# Mutating a minibinder against dual specificity protein phosphatase 23

The starting design is a 73-residue minibinder that lays a β-sheet and an N-terminal loop against its target, dual specificity protein phosphatase 23. All structures and binding outcomes here are computational predictions, not measured results.

Target sequence: MASAMPANFSWVVPDRLAGLAMPRLPAHYRFMYEQGIRHLVSLTERSPPYHDTCPGIQVHRVRIADFCPPAPEQIQHFLQIVEDANTKGEAVAVHCMLGYGRTGTMLACYLVKTQKITGVDAIHEIRRLRPGAI

Starting design: DFDIFFVLIYQKEISKKEYKNIEKYLIKKYGPKIKKKKTEYGSGKVFFIDKKTVVQLWISKNGKPPELLLFKK

The sheet covers a proline-rich stretch: binder Val46 and Phe71 rest on target Pro69, while binder Trp58, Glu67 and Leu69 gather around target Pro72. Binder Trp58 and Ser60 hydrogen-bond to target Glu73. In the N-terminal loop, binder Phe5 lies against target Gly104, Thr105, Ala108 and Ile123, and binder Phe6 against target Phe67, Cys68 and Pro69.

Every mutation is in the binder and is made on the current lead, the best design so far.

## 1. p.Phe5Arg

With p.Phe5Arg, the design is less likely to bind, by the model, and is dropped. Phenylalanine nestles against the target's helices, whereas arginine only grazes target Gly101 and Thr105. Binder Asp3 also loses its salt bridge to target Arg102. This largely nonpolar patch probably offers a charged group little in return for shedding water.

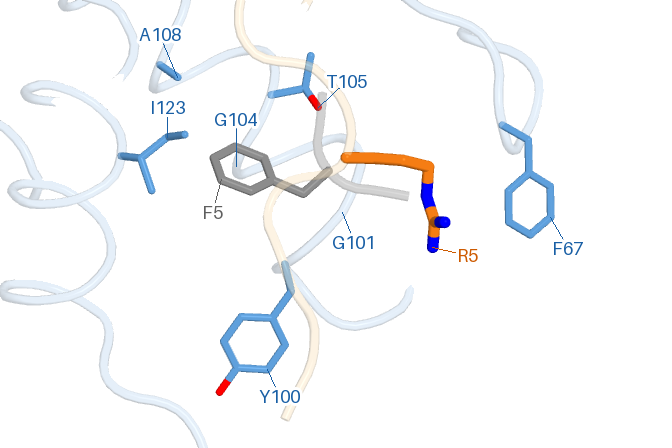
The p.Phe5Arg site, with the old side chain gray, the new one orange, and target residues including Gly101, Thr105 and Ile123 blue. These views use one predicted model apiece and draw its polar contacts as dashes; the description keeps to bonds found in a majority of the models.

## 2. p.Ser60Arg

The model finds p.Ser60Arg far less likely to bind, so serine stays. Its hydrogen bond to target Glu73 gives way to no lasting contact, and binder Trp58 loses hold of the same glutamate. Disengagement from this target residue may explain the result: opposite charges help only if the side chains can meet.

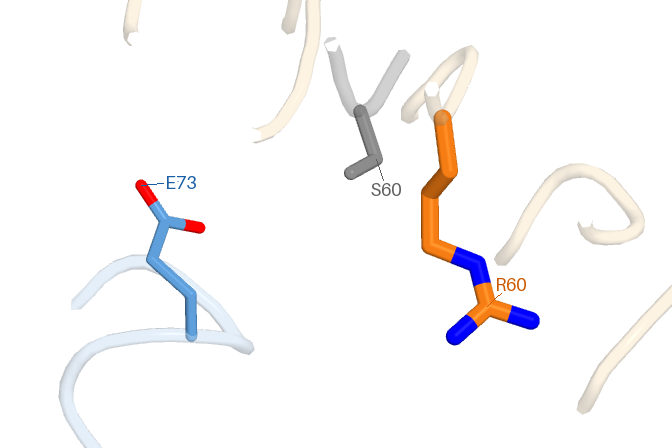
The p.Ser60Arg site beside target Glu73.

## 3. p.Val7Tyr/p.Trp58Ile

The pair p.Val7Tyr/p.Trp58Ile is far less likely to bind, by the model, and is set aside. In the current lead, binder Val7 touches target Gly119 and Ile123, and binder Trp58 spans target Ala71 to Glu73. The variant cannot be placed reliably, so its contacts are unknown. Crowding by tyrosine and loss of the broad indole ring are both plausible causes.

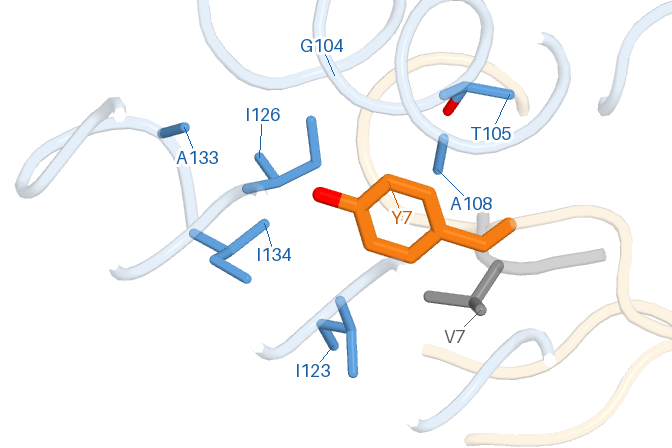
The p.Val7Tyr variant laid onto the earlier design's pose, with target residues including Ala108, Ile123 and Ile126.

## 4. p.Phe5Leu

By the model, p.Phe5Leu is about as likely to bind as the current lead, which stands. Leucine retains contact with target Gly104, Thr105 and Ile123, though not Ala108. Set beside the arginine result, this suggests that binder position 5 needs hydrophobic bulk more than an aromatic ring.

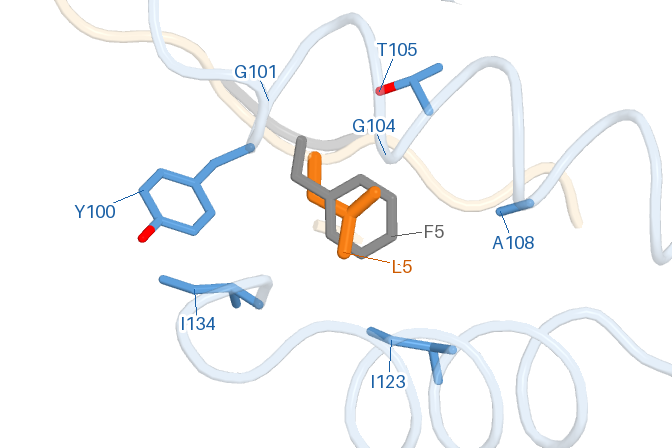
The p.Phe5Leu site among target Gly104, Thr105, Ala108 and Ile123.

## 5. p.Glu67Arg/p.Phe71Val

Combining p.Glu67Arg/p.Phe71Val makes the design far less likely to bind in the model, and neither mutation is kept. Beforehand, binder Glu67 leans on target Pro72, and binder Phe71 covers target Pro69 and Pro70. Afterward, no trustworthy arrangement emerges. Valine may be too short to cover the prolines, but its effect cannot be separated from the charge reversal.

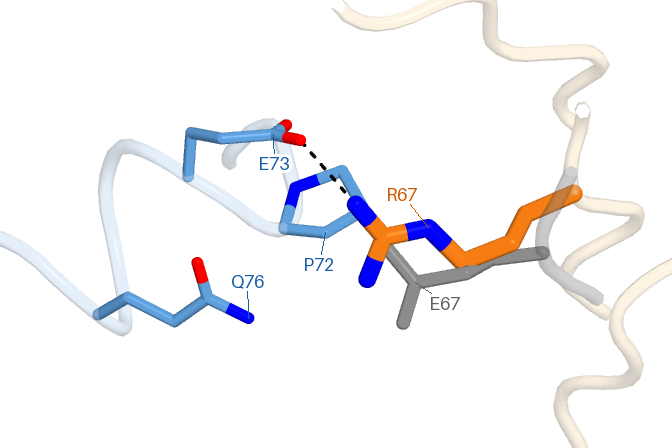
The p.Glu67Arg site with target Pro72, Glu73 and Gln76.

## 6. p.Leu69Tyr

The p.Leu69Tyr design is far less likely to bind, by the model, and leucine remains. Either side chain rests on target Pro72, but with tyrosine, binder Glu67 leaves that proline and binder Val54 picks up target Pro69. The larger, more polar ring may disturb its neighbors, although these modest shifts do not fully explain so large a drop.

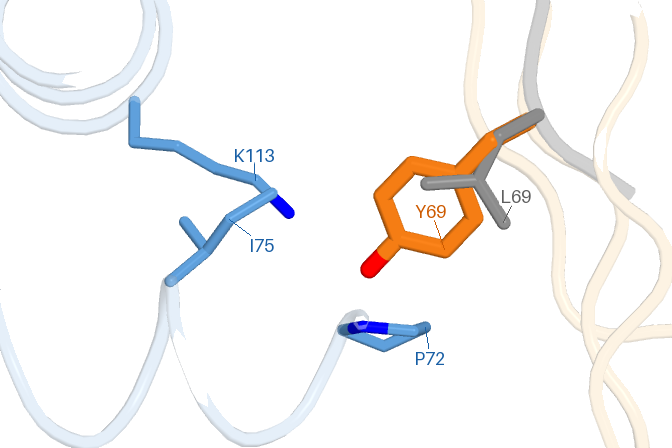
The p.Leu69Tyr site with target Pro72, Ile75 and Lys113.

## 7. p.Lys37Gln

With p.Lys37Gln, the design is more likely to bind, by the model, and becomes the current lead. Glutamine preserves lysine's hydrogen bond to the backbone of target Pro69 and adds packing against target Cys68. A neutral amide is generally cheaper to bury than a charged amine, which may suit this loop. The gain comes even though binder Trp58 stops packing against target Glu73 and binder Glu67 now lies near that like charge.

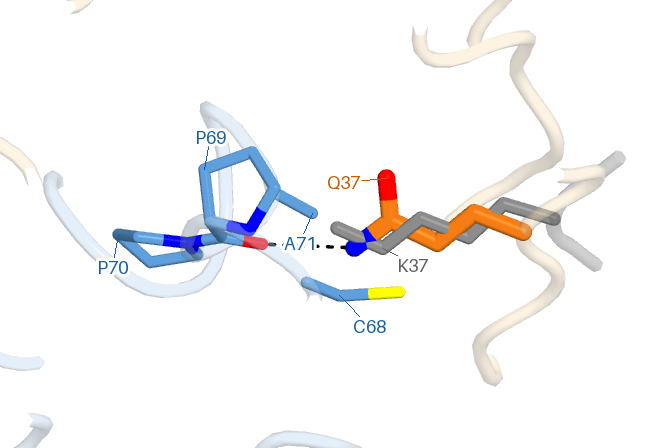
The p.Lys37Gln site along target Cys68, Pro69, Pro70 and Ala71.

## 8. p.Leu8Met

The model rates p.Leu8Met less likely to bind, and it is not carried forward. In the current lead, leucine only brushes target Cys109, Val112, Lys113 and Gly119, whereas methionine settles against target Lys113. The contacts do not explain the decline.

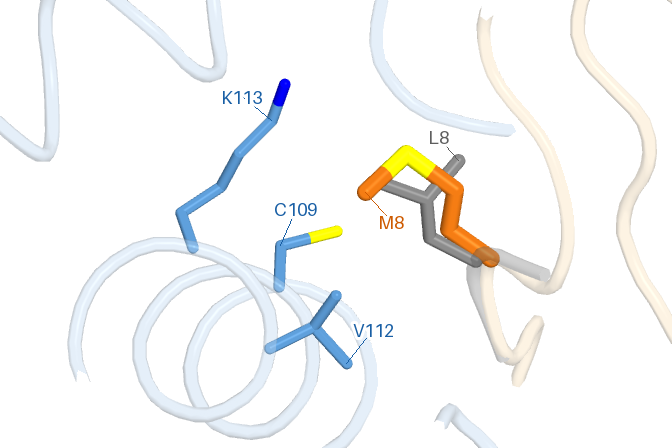
The p.Leu8Met site near target Cys109, Val112 and Lys113.

## 9. p.Glu67Leu

After p.Glu67Leu, the design is far less likely to bind, by the model, so glutamate stays. Leucine still touches target Pro72 and removes the like-charge pairing with target Glu73. However, binder Tyr41 loses a hydrogen bond to target His77, and binder Phe71 slips off target Pro70. Any electrostatic relief seems outweighed by poorer seating of the sheet.

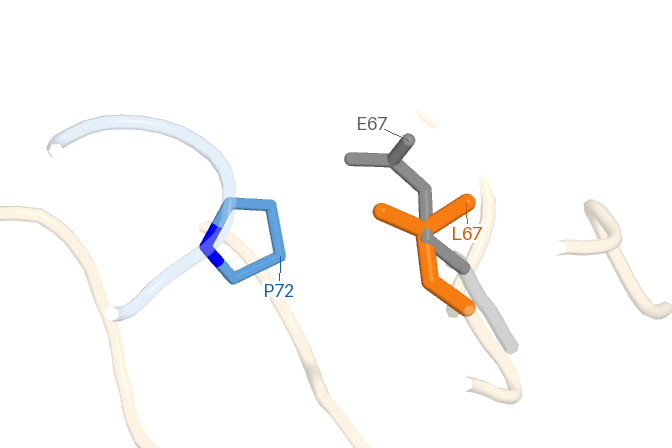
The p.Glu67Leu site beside target Pro72.

## 10. p.Phe5Met/p.Phe6Tyr/p.Phe71Trp

The combination p.Phe5Met/p.Phe6Tyr/p.Phe71Trp is more likely to bind, by the model, and takes over as the current lead. Binder Met5 keeps target Gly104 and Ile123 and gains Gly101, while giving up target Thr105, Ala108 and Ile134. Binder Tyr6 retains the old contacts and adds a hydrogen bond to the backbone of target Phe67. Binder Trp71 still covers target Pro69 and Pro70, and its larger ring also reaches target Ile75, Thr105 and Cys109.

Each mutation preserves a broadly hydrophobic side chain while altering its reach or hydrogen bonding. Because they arrive together, none can be credited alone.

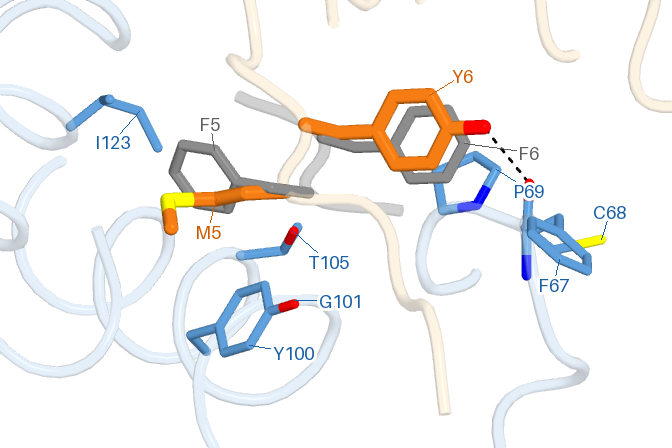
The p.Phe5Met/p.Phe6Tyr sites with target residues including Phe67, Pro69, Gly101 and Ile123.

## 11. p.Ile22Leu

The mutation p.Ile22Leu leaves the design about as likely to bind in the model, and is not adopted. Neither side chain at this position in the binder's helix makes sustained contact with the target, which is consistent with a neutral result.

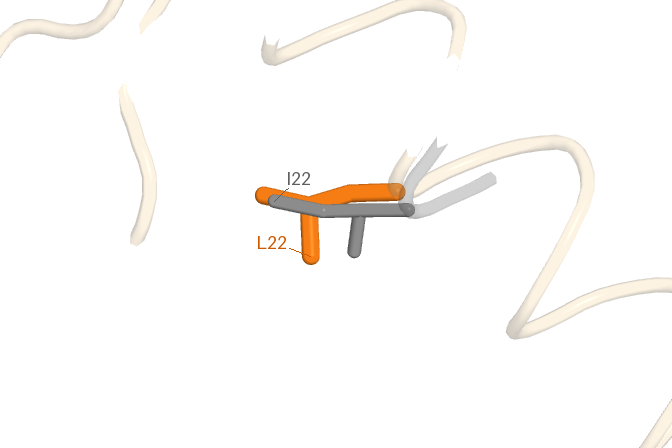
The p.Ile22Leu site, with no target residue close enough to be drawn.

## 12. p.Ile4Phe/p.Trp71Lys

By the model, p.Ile4Phe/p.Trp71Lys is far less likely to bind, and the current lead stands. Binder Phe4 touches target Phe67, as isoleucine does. Binder Lys71 keeps target Pro69 and hydrogen-bonds to the backbone of target Pro70, but forfeits tryptophan's packing against target Pro70, Ile75, Thr105 and Cys109. Trading that broad cover for a charge is a plausible cause, though it is not tested alone.

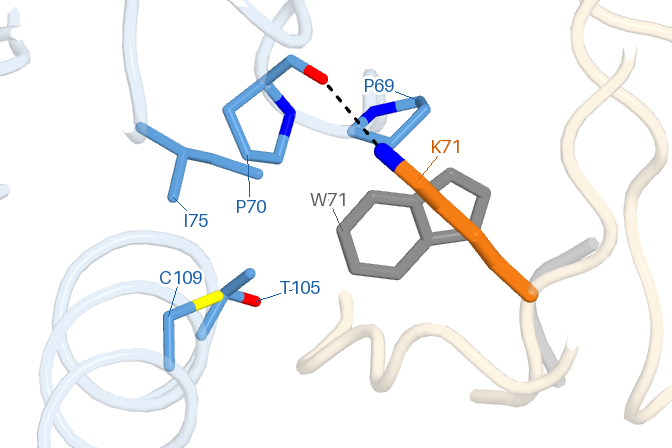
The p.Trp71Lys site with target Pro69, Pro70, Ile75, Thr105 and Cys109.

## 13. p.Asp1Tyr/p.Val46Phe/p.Ser60Lys

With p.Asp1Tyr/p.Val46Phe/p.Ser60Lys, the design is about equally likely to bind, by the model, and is not retained. Binder Tyr1 merely skims target Phe67, losing aspartate's contact with target Met97 and its like-charge approach to target Asp66. Binder Phe46 extends from target Pro69 to Cys68. Binder Lys60 replaces serine's hydrogen bond to target Glu73 with a salt bridge, which arginine does not achieve in design 2.

Meanwhile, binder Lys35, Gln37 and Trp58 lose hydrogen bonds to the target, so gains and losses may cancel.

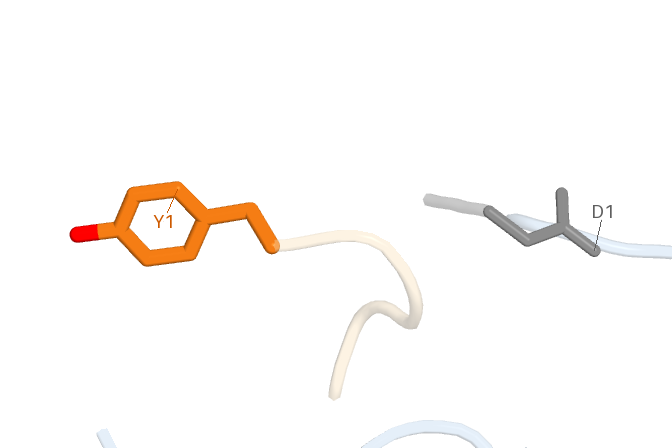
The p.Asp1Tyr site, with the old binder laid onto the new pose and no target residue close enough to be drawn.

## 14. p.Ile4Ser/p.Tyr41Gly

The model finds p.Ile4Ser/p.Tyr41Gly more likely to bind, making it the current lead. Binder Ser4 gives up target Phe67 and lightly touches target Gly101. Binder Gly41 scarcely meets target Glu73, where tyrosine packs against it and hydrogen-bonds to target His77.

Their neighbors gain, however: binder Met5 reaches target Arg127, and binder Thr39 hydrogen-bonds to target Glu73 and rests on target Gln74. Smaller loop residues may let these neighbors settle closer, although each mutation's share is unknown.

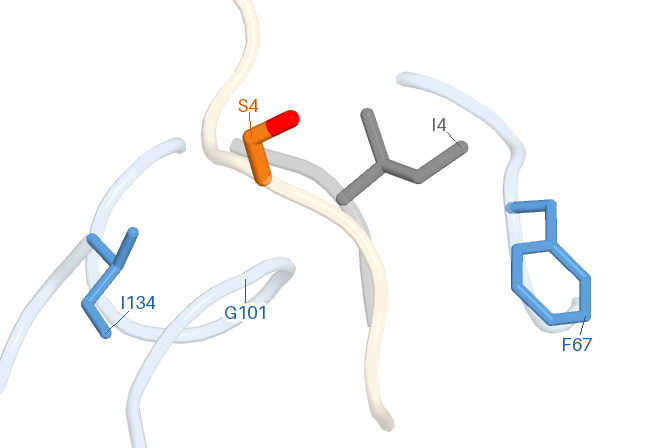
The p.Ile4Ser site with target Phe67, Gly101 and Ile134.

## 15. p.Tyr6Met/p.Gly41Tyr

The pair p.Tyr6Met/p.Gly41Tyr is about as likely to bind, by the model, and is not kept. Binder Met6 loses target Phe67 but holds target Cys68 and Pro69, and its backbone still hydrogen-bonds to target Thr105. Restored binder Tyr41 lies against target Glu73 and Gln74, while binder Thr39 loses its hydrogen bond. Glycine thus seems dispensable at binder position 41, at least in this combination.

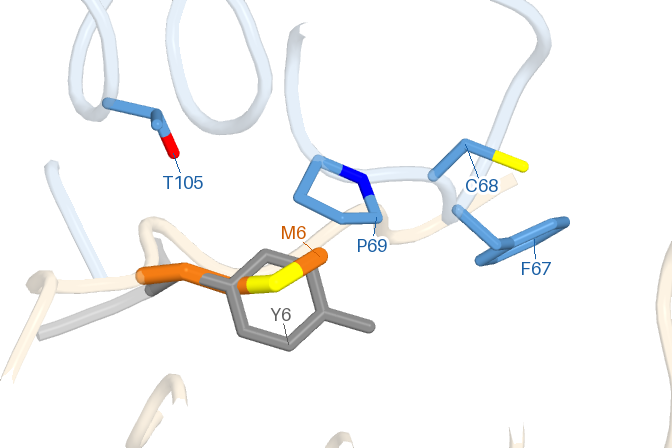
The p.Tyr6Met site with target Phe67, Cys68, Pro69 and Thr105.

## 16. p.Phe48Tyr

After p.Phe48Tyr, the design remains about as likely to bind, by the model, and the current lead is unchanged. Phenylalanine hardly reaches target Phe67 and Cys68, while tyrosine hydrogen-bonds to the backbone of target Phe67. That bond may do little more than replace one to water.

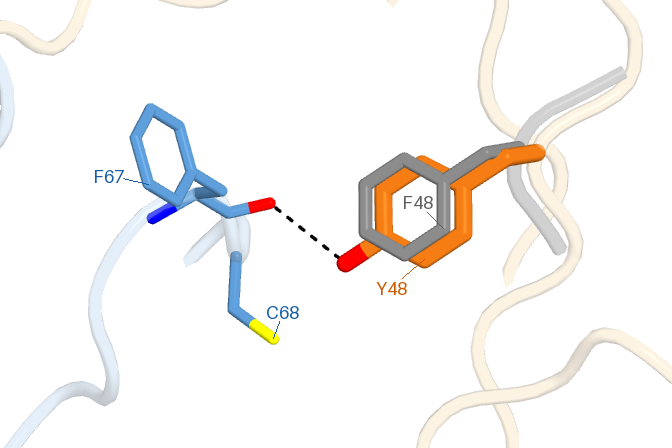
The p.Phe48Tyr site beside target Phe67 and Cys68.

## The final design and what the target wants

Design 14 is the best overall, and by the model it is far more likely to bind than the start. It carries p.Ile4Ser/p.Phe5Met/p.Phe6Tyr/p.Lys37Gln/p.Tyr41Gly/p.Phe71Trp, and its interface is predicted with confidence.

Final design: DFDSMYVLIYQKEISKKEYKNIEKYLIKKYGPKIKKQKTEGGSGKVFFIDKKTVVQLWISKNGKPPELLLWKK

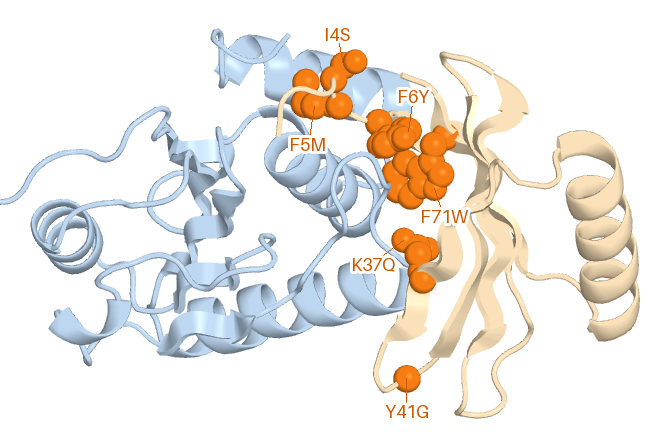
The whole final complex, with the target pale blue, the binder pale orange, and side chains that differ from the start as orange spheres.

The predictions favor broad nonpolar cover over target Pro69 to Pro72, supplied by aromatic rings at binder positions 58 and 71 and leucine at 69, with glutamate retained at 67. Against the target's helices, they favor a hydrophobic residue at binder position 5, alongside binder Val7. Binder position 6 is suited to a side chain that lies along target Cys68 and Pro69.

Around this core, they favor neutral polar partners: binder Gln37 for the backbone of target Pro69, and binder Ser60 or Thr39 near target Glu73. Small residues at binder positions 4 and 41 are favored as a pair.

The single mutations to avoid in the binder are arginine at 5 or 60, methionine at 8, leucine at 67 and tyrosine at 69. Combinations that remove the aromatic ring at binder position 58 or 71 are also predicted to be far less likely to bind.